# Designing a minibinder against N-acetylglutamate synthase

This site on N-acetylglutamate synthase from Anaerolineales poses a problem of mixed chemistry. Nonpolar side chains lie among acidic residues, arginines and exposed backbone, so a binder has to cover greasy surface while compensating the polar groups it takes out of water. The structures and binding effects here are all computed rather than measured, and experiments might disagree.

Target sequence: MNPDKEIRFLPFQAEDQAAVKALILAGLAGHWGTLDLSLNPDLNDIGRSYAGAYFLVAWQGQTVVGTGALVPLSADTAQIVRMSVAAGLRRKGIGGQILARLCDHARLNGLQKIILETTATWQDVIEFYQTHGFRITHYQDGDAYFVLALSA

Starting 93-residue minibinder: NREHRKRRFAFRRQYKMMLRFNRHLVFLKRGKDISEIVEQIEEVLRELRQILFENDDDDDDDGGDPAANEAEAAEVQELYAELLELVEELQDV

Co-folded model of the target and the binder:
Amino acid sequence: MNPDKEIRFLPFQAEDQAAVKALILAGLAGHWGTLDLSLNPDLNDIGRSYAGAYFLVAWQGQTVVGTGALVPLSADTAQIVRMSVAAGLRRKGIGGQILARLCDHARLNGLQKIILETTATWQDVIEFYQTHGFRITHYQDGDAYFVLALSA
Amino acid sequence: NREHRKRRFAFRRQYKMMLRFNRHLVFLKRGKDISEIVEQIEEVLRELRQILFENDDDDDDDGGDPAANEAEAAEVQELYAELLELVEELQDV
């Protein structure tokens, strides 16, 4: 019995705003150093910016430990963005559980494919998506572009 | 040089985010009278793409003039401020 270690996955709610923004910005600062954090305007009001999308939040107890969003771009295609896992909790399957839930949501809503992109030199991240069935379609501008075809 | 490269990567990531956000909003607002706002957004995105991807695209070492680099950064920031105002207008349709 480890209720404080249990990970819960819930859609974003307005009261989550500050904690979710802080997690995502901390991850960006860790990767890129000190950046102008004002360059992430979608994070100023996540509920408004992601209206019509599925923004999922992972919780351990009362702490936000992960995020991911599925953003419709057309009737048949959505994109995954804002995948983040708390620094001390990476490689414990949280990212995979978020990703699986986003893919399940896409299937339930009749989408035909999911796309995403990530930095082309981040081999561990590339392998993570490939392990989950994503296929690289091309490289462009330092990014690897991926597709996952959802069942026919 | 390293500072300029880091900032340029950040600007390019923001461009890709804004492009996807615009596509999402166009889809969400389909069927509403959004053509004028979308045309304005797409014009700003074209200007950003030209600056961030199509000019000086092989300039890895970037022995460039620091004043020119700061002017470019200021221009990009101004374009993003304009873009955000337009995107907020589209969100409110």

The binder's helix 1 supplies most of the starting contacts, from F11 to F27. Helix 2 touches the target's D141, while helix 3 reaches the target's P41 and R48. Each substitution is made in the working design, the best one so far, and judged against it.

## 1. L28I

L28I, in helix 1, leaves predicted binding about the same. The leucine only grazes the target's loop residues A51 and G52, and isoleucine just brushes A51, so there is probably little packing at stake. The binder's K16 also loses its hydrogen bond to target Y145, at no evident cost. Leucine stays.

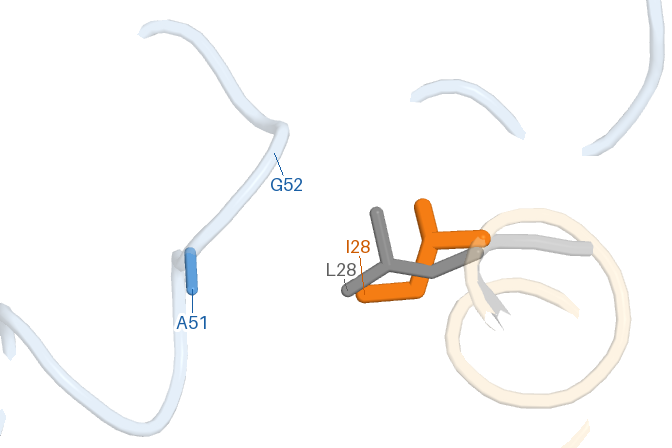
L28I beside target A51 and G52, with the old side chain in gray, the new one in orange and target residues in blue. In every panel, a dashed line is a polar contact in that particular model; the text goes by what most predictions agree on, which may be fewer bonds.

## 2. H24Y

With H24Y, also in helix 1, predicted affinity is essentially unchanged. Histidine hydrogen-bonds to the target backbone at A51 and P72 and rests against G52 and V71. Tyrosine bonds to the backbone of S49 and G52 instead and extends the packing to A53 and P72. Another polar aromatic ring seems able to do a comparable job, but the working design keeps histidine.

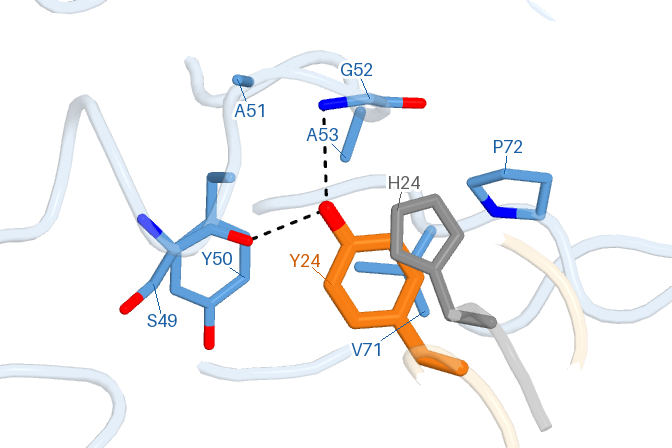
H24Y with target residues S49 to A53, V71 and P72.

## 3. H24R

The H24R design is a poorer predicted binder. Arginine lies against the target's Y50 and V71 but makes neither of histidine's backbone hydrogen bonds, and the binder's M17 loses contact with target D42. A long, flexible cation may fit this spot less well than a ring. The substitution is dropped.

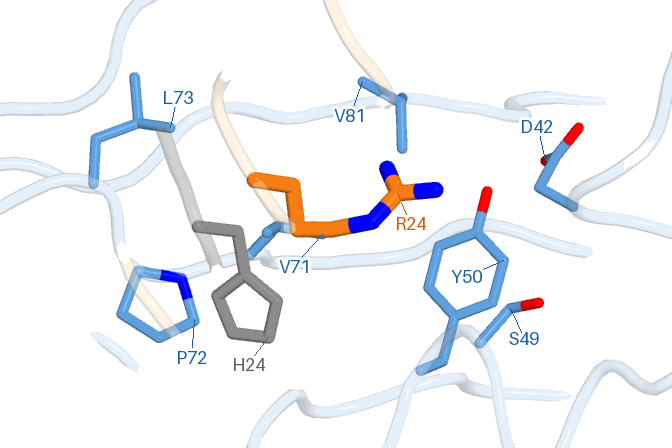
H24R among target residues including S49, Y50, V71 and P72.

## 4. Q91R

Q91R, in helix 3, is predicted to improve binding. Glutamine hardly reaches the target's helical residues R48 and S49, whereas arginine hydrogen-bonds to the backbone of both and packs against R48. This brings like charges together, but the binder's E88 now forms a salt bridge with R48, which may offset the repulsion. Binder F21 and L28 also gain packing against target Y50 and G52, respectively. This becomes the working design.

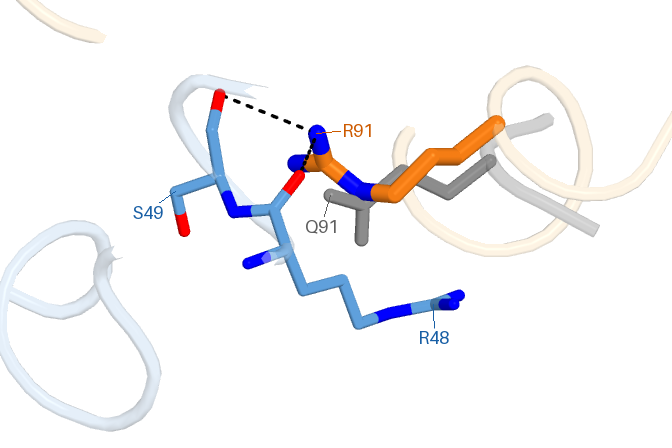
Q91R next to target R48 and S49.

## 5. R49T

In helix 2, R49T makes no appreciable difference in silico. In the working design, the binder's R49 forms a salt bridge with D141 in a target loop, while threonine has no lasting contact. The bridge may be worth little on balance, as is common when water competes for both charges. Arginine is retained.

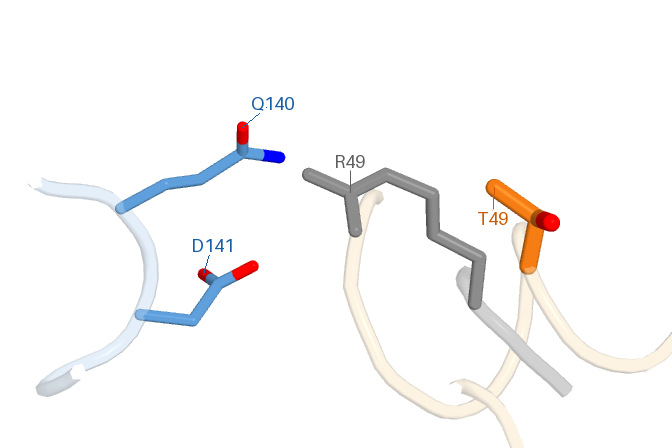
R49T with target Q140 and D141.

## 6. H24L

Predicted affinity decreases sharply with H24L. The binder cannot be placed reliably on the target, so there are no new contacts to interpret. Leucine's side chain is neither flat nor able to make histidine's hydrogen bonds to the target backbone, and either loss could contribute. Histidine stays.

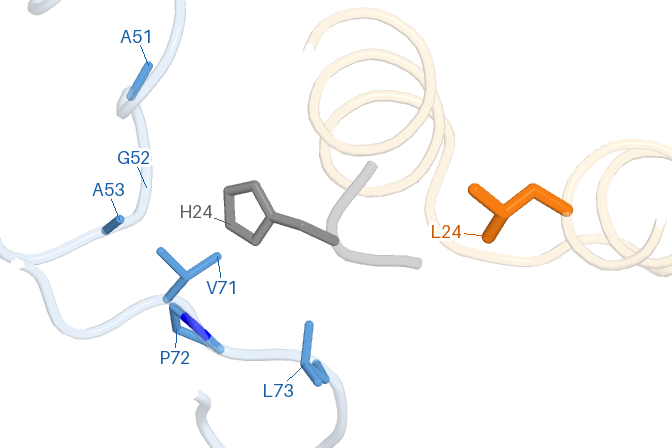
H24L laid onto the earlier design's pose, near target A51, G52, V71 and P72.

## 7. F53L

The helix 2 substitution F53L performs on a par with the working design in silico. Phenylalanine packs against the target's D141, which the smaller leucine only skims, and binder F21 slips off target S49. Neither contact appears essential. The substitution is not carried forward.

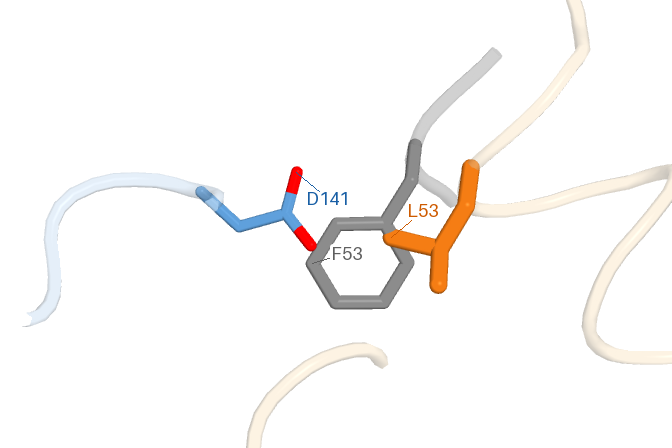
F53L beside target D141.

## 8. F27M

The modelled interface deteriorates greatly with F27M, in helix 1. Phenylalanine covers the target from P72 to A75, where a strand runs into a loop, but methionine reaches only P72 and L73. Binder H24 and L28 also lose their packing against target G52, and F21 against Y50. The broad ring may help seat this whole part of the helix, and it is kept.

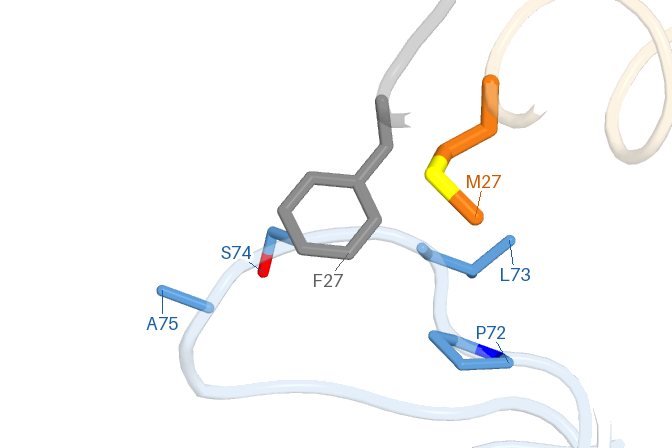
F27M against target P72, L73, S74 and A75.

## 9. F27Y

F27Y has little effect on predicted binding. Tyrosine covers the same target stretch as phenylalanine, P72 through A75. Set beside the methionine result, this suggests that the aromatic face is what counts and that the added hydroxyl is simply tolerated. The working design keeps phenylalanine.

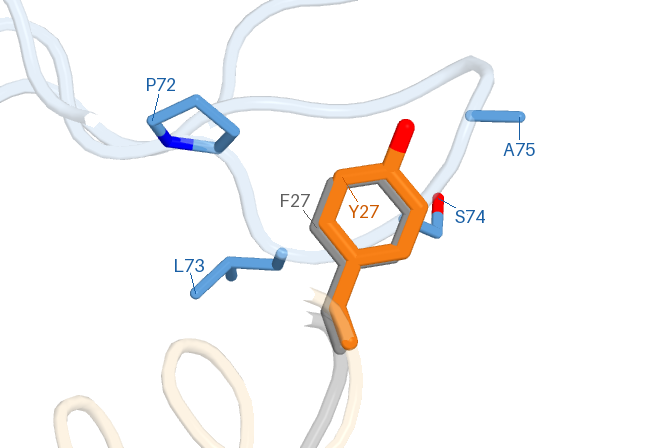
F27Y against target residues P72 to A75.

## 10. K16N

K16N, in helix 1, is predicted to impair binding severely. Lysine forms a salt bridge with the target's D143 and a hydrogen bond with Y145, both on a strand. Asparagine still hydrogen-bonds, to D143 and the backbone of D141, but it is shorter and uncharged. Neutral bonds apparently cannot replace a long cation at this acidic patch, so lysine remains.

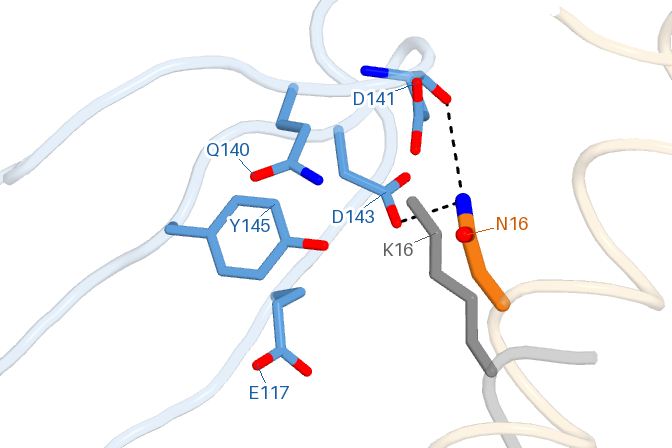
K16N with target E117, Q140, D141, D143 and Y145.

## 11. R49Q

Predicted affinity holds roughly steady with R49Q. Like threonine, glutamine gives up the salt bridge to the target's D141 and finds no stable partner in its place. Both neutral replacements thus point to a dispensable bridge. The working design is unchanged.

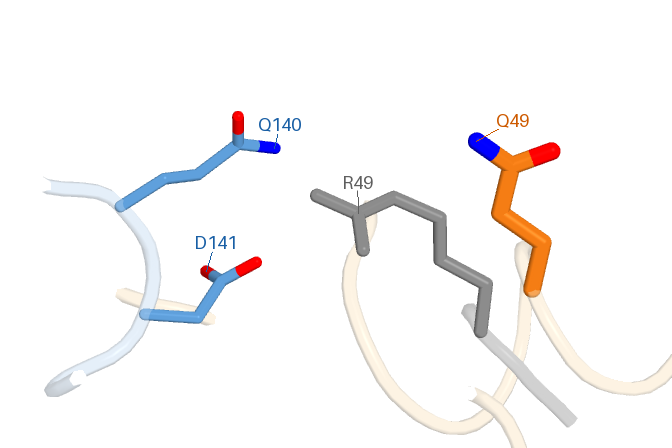
R49Q with target Q140 and D141.

## 12. H24D

The H24D design underperforms by a wide margin in silico. No trustworthy bound arrangement emerges, so any explanation rests on chemistry alone. Histidine can donate hydrogen bonds to the target's backbone carbonyls, whereas a charged aspartate cannot, and it would be costly to bury beside target V71. The substitution is discarded.

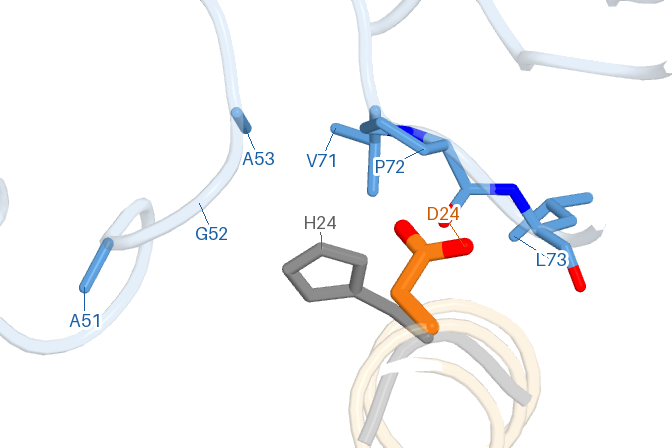
H24D superimposed on the earlier design's pose, with target A51 to A53 and V71 to L73.

## 13. E88A

E88A, in helix 3, is about neutral for predicted binding. Alanine loses the salt bridge to the target's R48 and scarcely touches it, and binder R91 loses its hydrogen bond to the backbone of target S49. The earlier gain from Q91R therefore seems not to require either interaction. Glutamate stays.

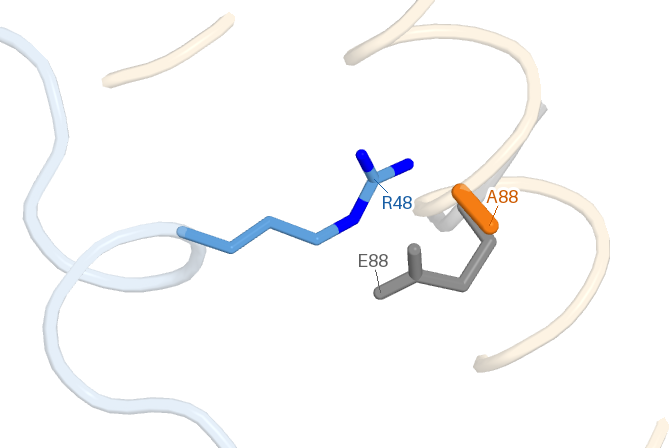
E88A beside target R48.

## 14. M17F

M17F, in helix 1, gives a poorer predicted binder. Methionine packs against the target's P41 and D42, while phenylalanine keeps only D42. Binder F21 loses its own contact with D42 and H24 its bond to the A51 backbone, although R20 gains a hydrogen bond to target Q79. The rigid, bulkier ring may nudge its neighbours out of position. Methionine is retained.

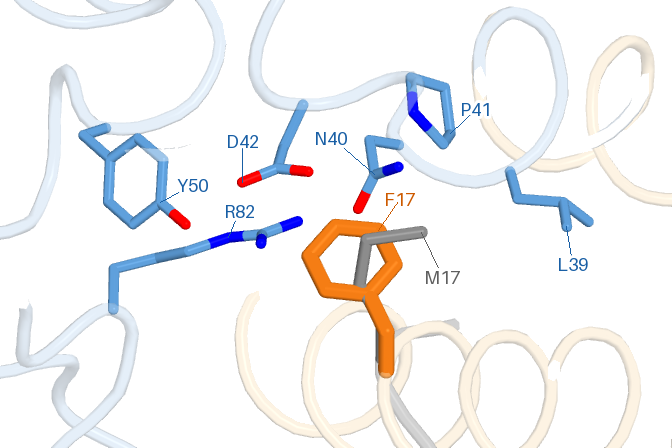
M17F with target residues L39 to D42, Y50 and R82.

## 15. H24R

Made this time with Q91R present, H24R is predicted to impair binding greatly. Arginine hydrogen-bonds to the target backbone at S49 and A51 and packs against Y50 and V71, but lacks histidine's bond to P72. Elsewhere, binder R91 loses its bond to S49, F21 its packing against Y50, and K16 trades target Y145 for the D141 backbone. Backbone bonding alone seems insufficient, perhaps because arginine disturbs the contacts around it. Histidine again stays.

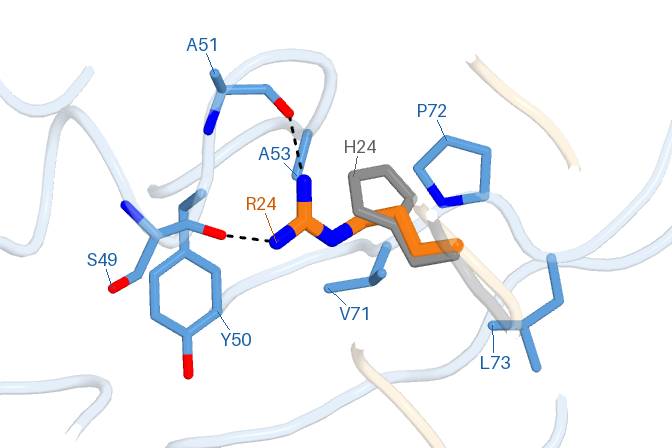
H24R among target residues including S49, Y50, A51, V71 and P72.

## 16. R20I

R20I, in helix 1, outperforms the working design in silico. Both side chains pack against the target's strand residues Q79 and V81, but isoleucine does so with a compact, uncharged surface. Binder K16 gains a salt bridge with target E117 and packing against D141, while M17 moves from target P41 and D42 onto V81, and F21 leaves S49. Plausibly, isoleucine is cheaper to bury and lets K16 engage the acidic patch more fully. The new working design carries R20I along with Q91R.

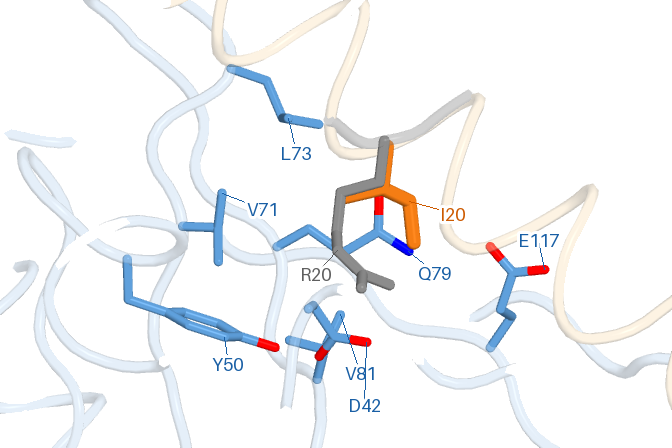
R20I with target residues including V71, L73, Q79, V81 and E117.

## 17. R49E

With R49E, predicted affinity decreases steeply. The binder has no reliable placement, so the cause cannot be read from contacts. Neutral residues were tolerated here, though before R20I, which makes loss of the salt bridge an unlikely explanation by itself. Repulsion between glutamate and the target's D141 is more plausible. Arginine is kept.

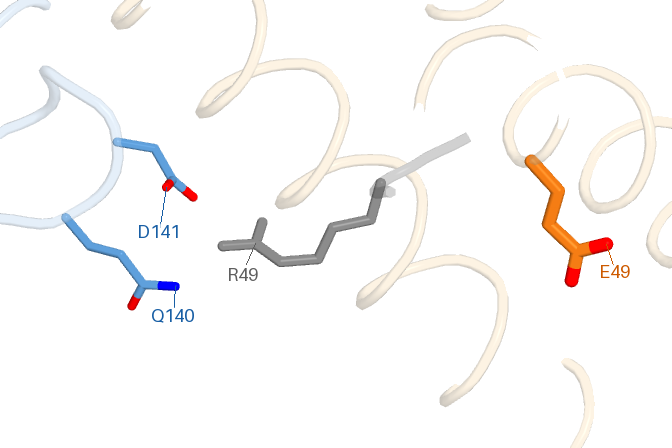
R49E laid onto the earlier design's pose, beside target Q140 and D141.

## 18. F27N

The modelled interface deteriorates with F27N. Of the target stretch that phenylalanine covers, the small, polar asparagine retains only L73. Binder K16 also loses its bridge to target E117 and its packing against D141, and R91 its bond to S49. As with methionine, reduced coverage here seems to loosen contacts farther away. The substitution is not adopted.

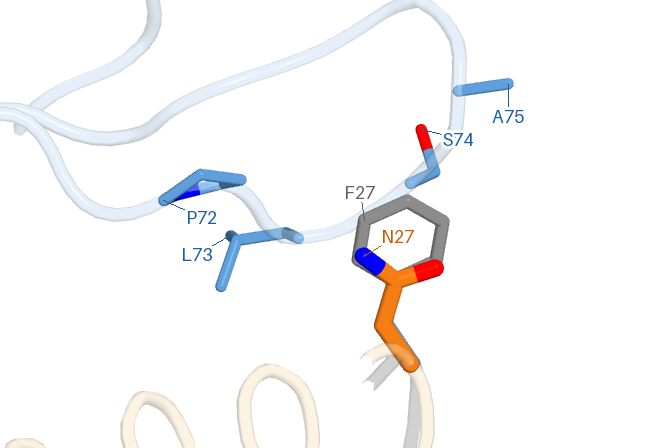
F27N with target P72, L73, S74 and A75.

## The final design and what the target wants

The best design overall is design 16, which combines R20I and Q91R and is a far better predicted binder than the start, with a confidently modelled interface.

Final sequence: NREHRKRRFAFRRQYKMMLIFNRHLVFLKRGKDISEIVEQIEEVLRELRQILFENDDDDDDDGGDPAANEAEAAEVQELYAELLELVEELRDV

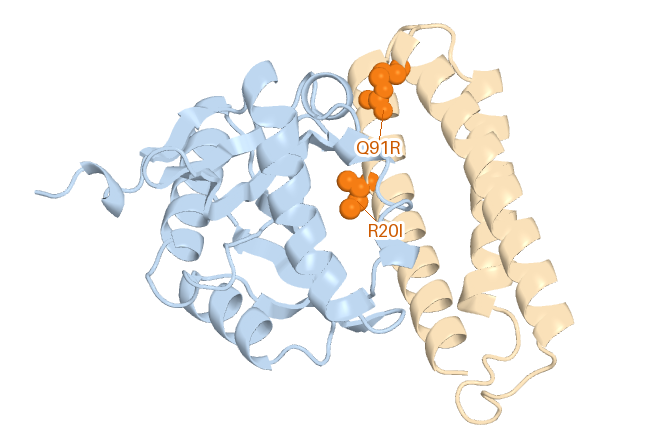
The final complex, with the target in pale blue, the binder in pale orange and the substituted side chains I20 and R91 as orange spheres.

The predictions favor a binder whose helix 1 carries the interface and matches each patch in turn. Position 16 is best served by a long cation, with lysine reaching the target's E117, D143 and Y145. Position 20 does better with compact, nonpolar isoleucine than with arginine against target Q79 and V81. Position 24 prefers a ring that can hydrogen-bond to exposed backbone, either histidine or tyrosine, and position 27 an aromatic face, phenylalanine or tyrosine, broad enough to span target P72 to A75. On helix 3, arginine at 91 adds a modelled anchor at the target's R48 and S49, despite the like charge nearby.

The supporting contacts allow more freedom: taken singly, threonine or glutamine at binder position 49, leucine at 53, alanine at 88 and isoleucine at 28 change predicted binding little. The predictions argue against a short neutral residue at 16, a bulky ring at 17, leucine, aspartate or arginine at 24, loss of the ring at 27, and a negative charge at 49 facing the target's D141.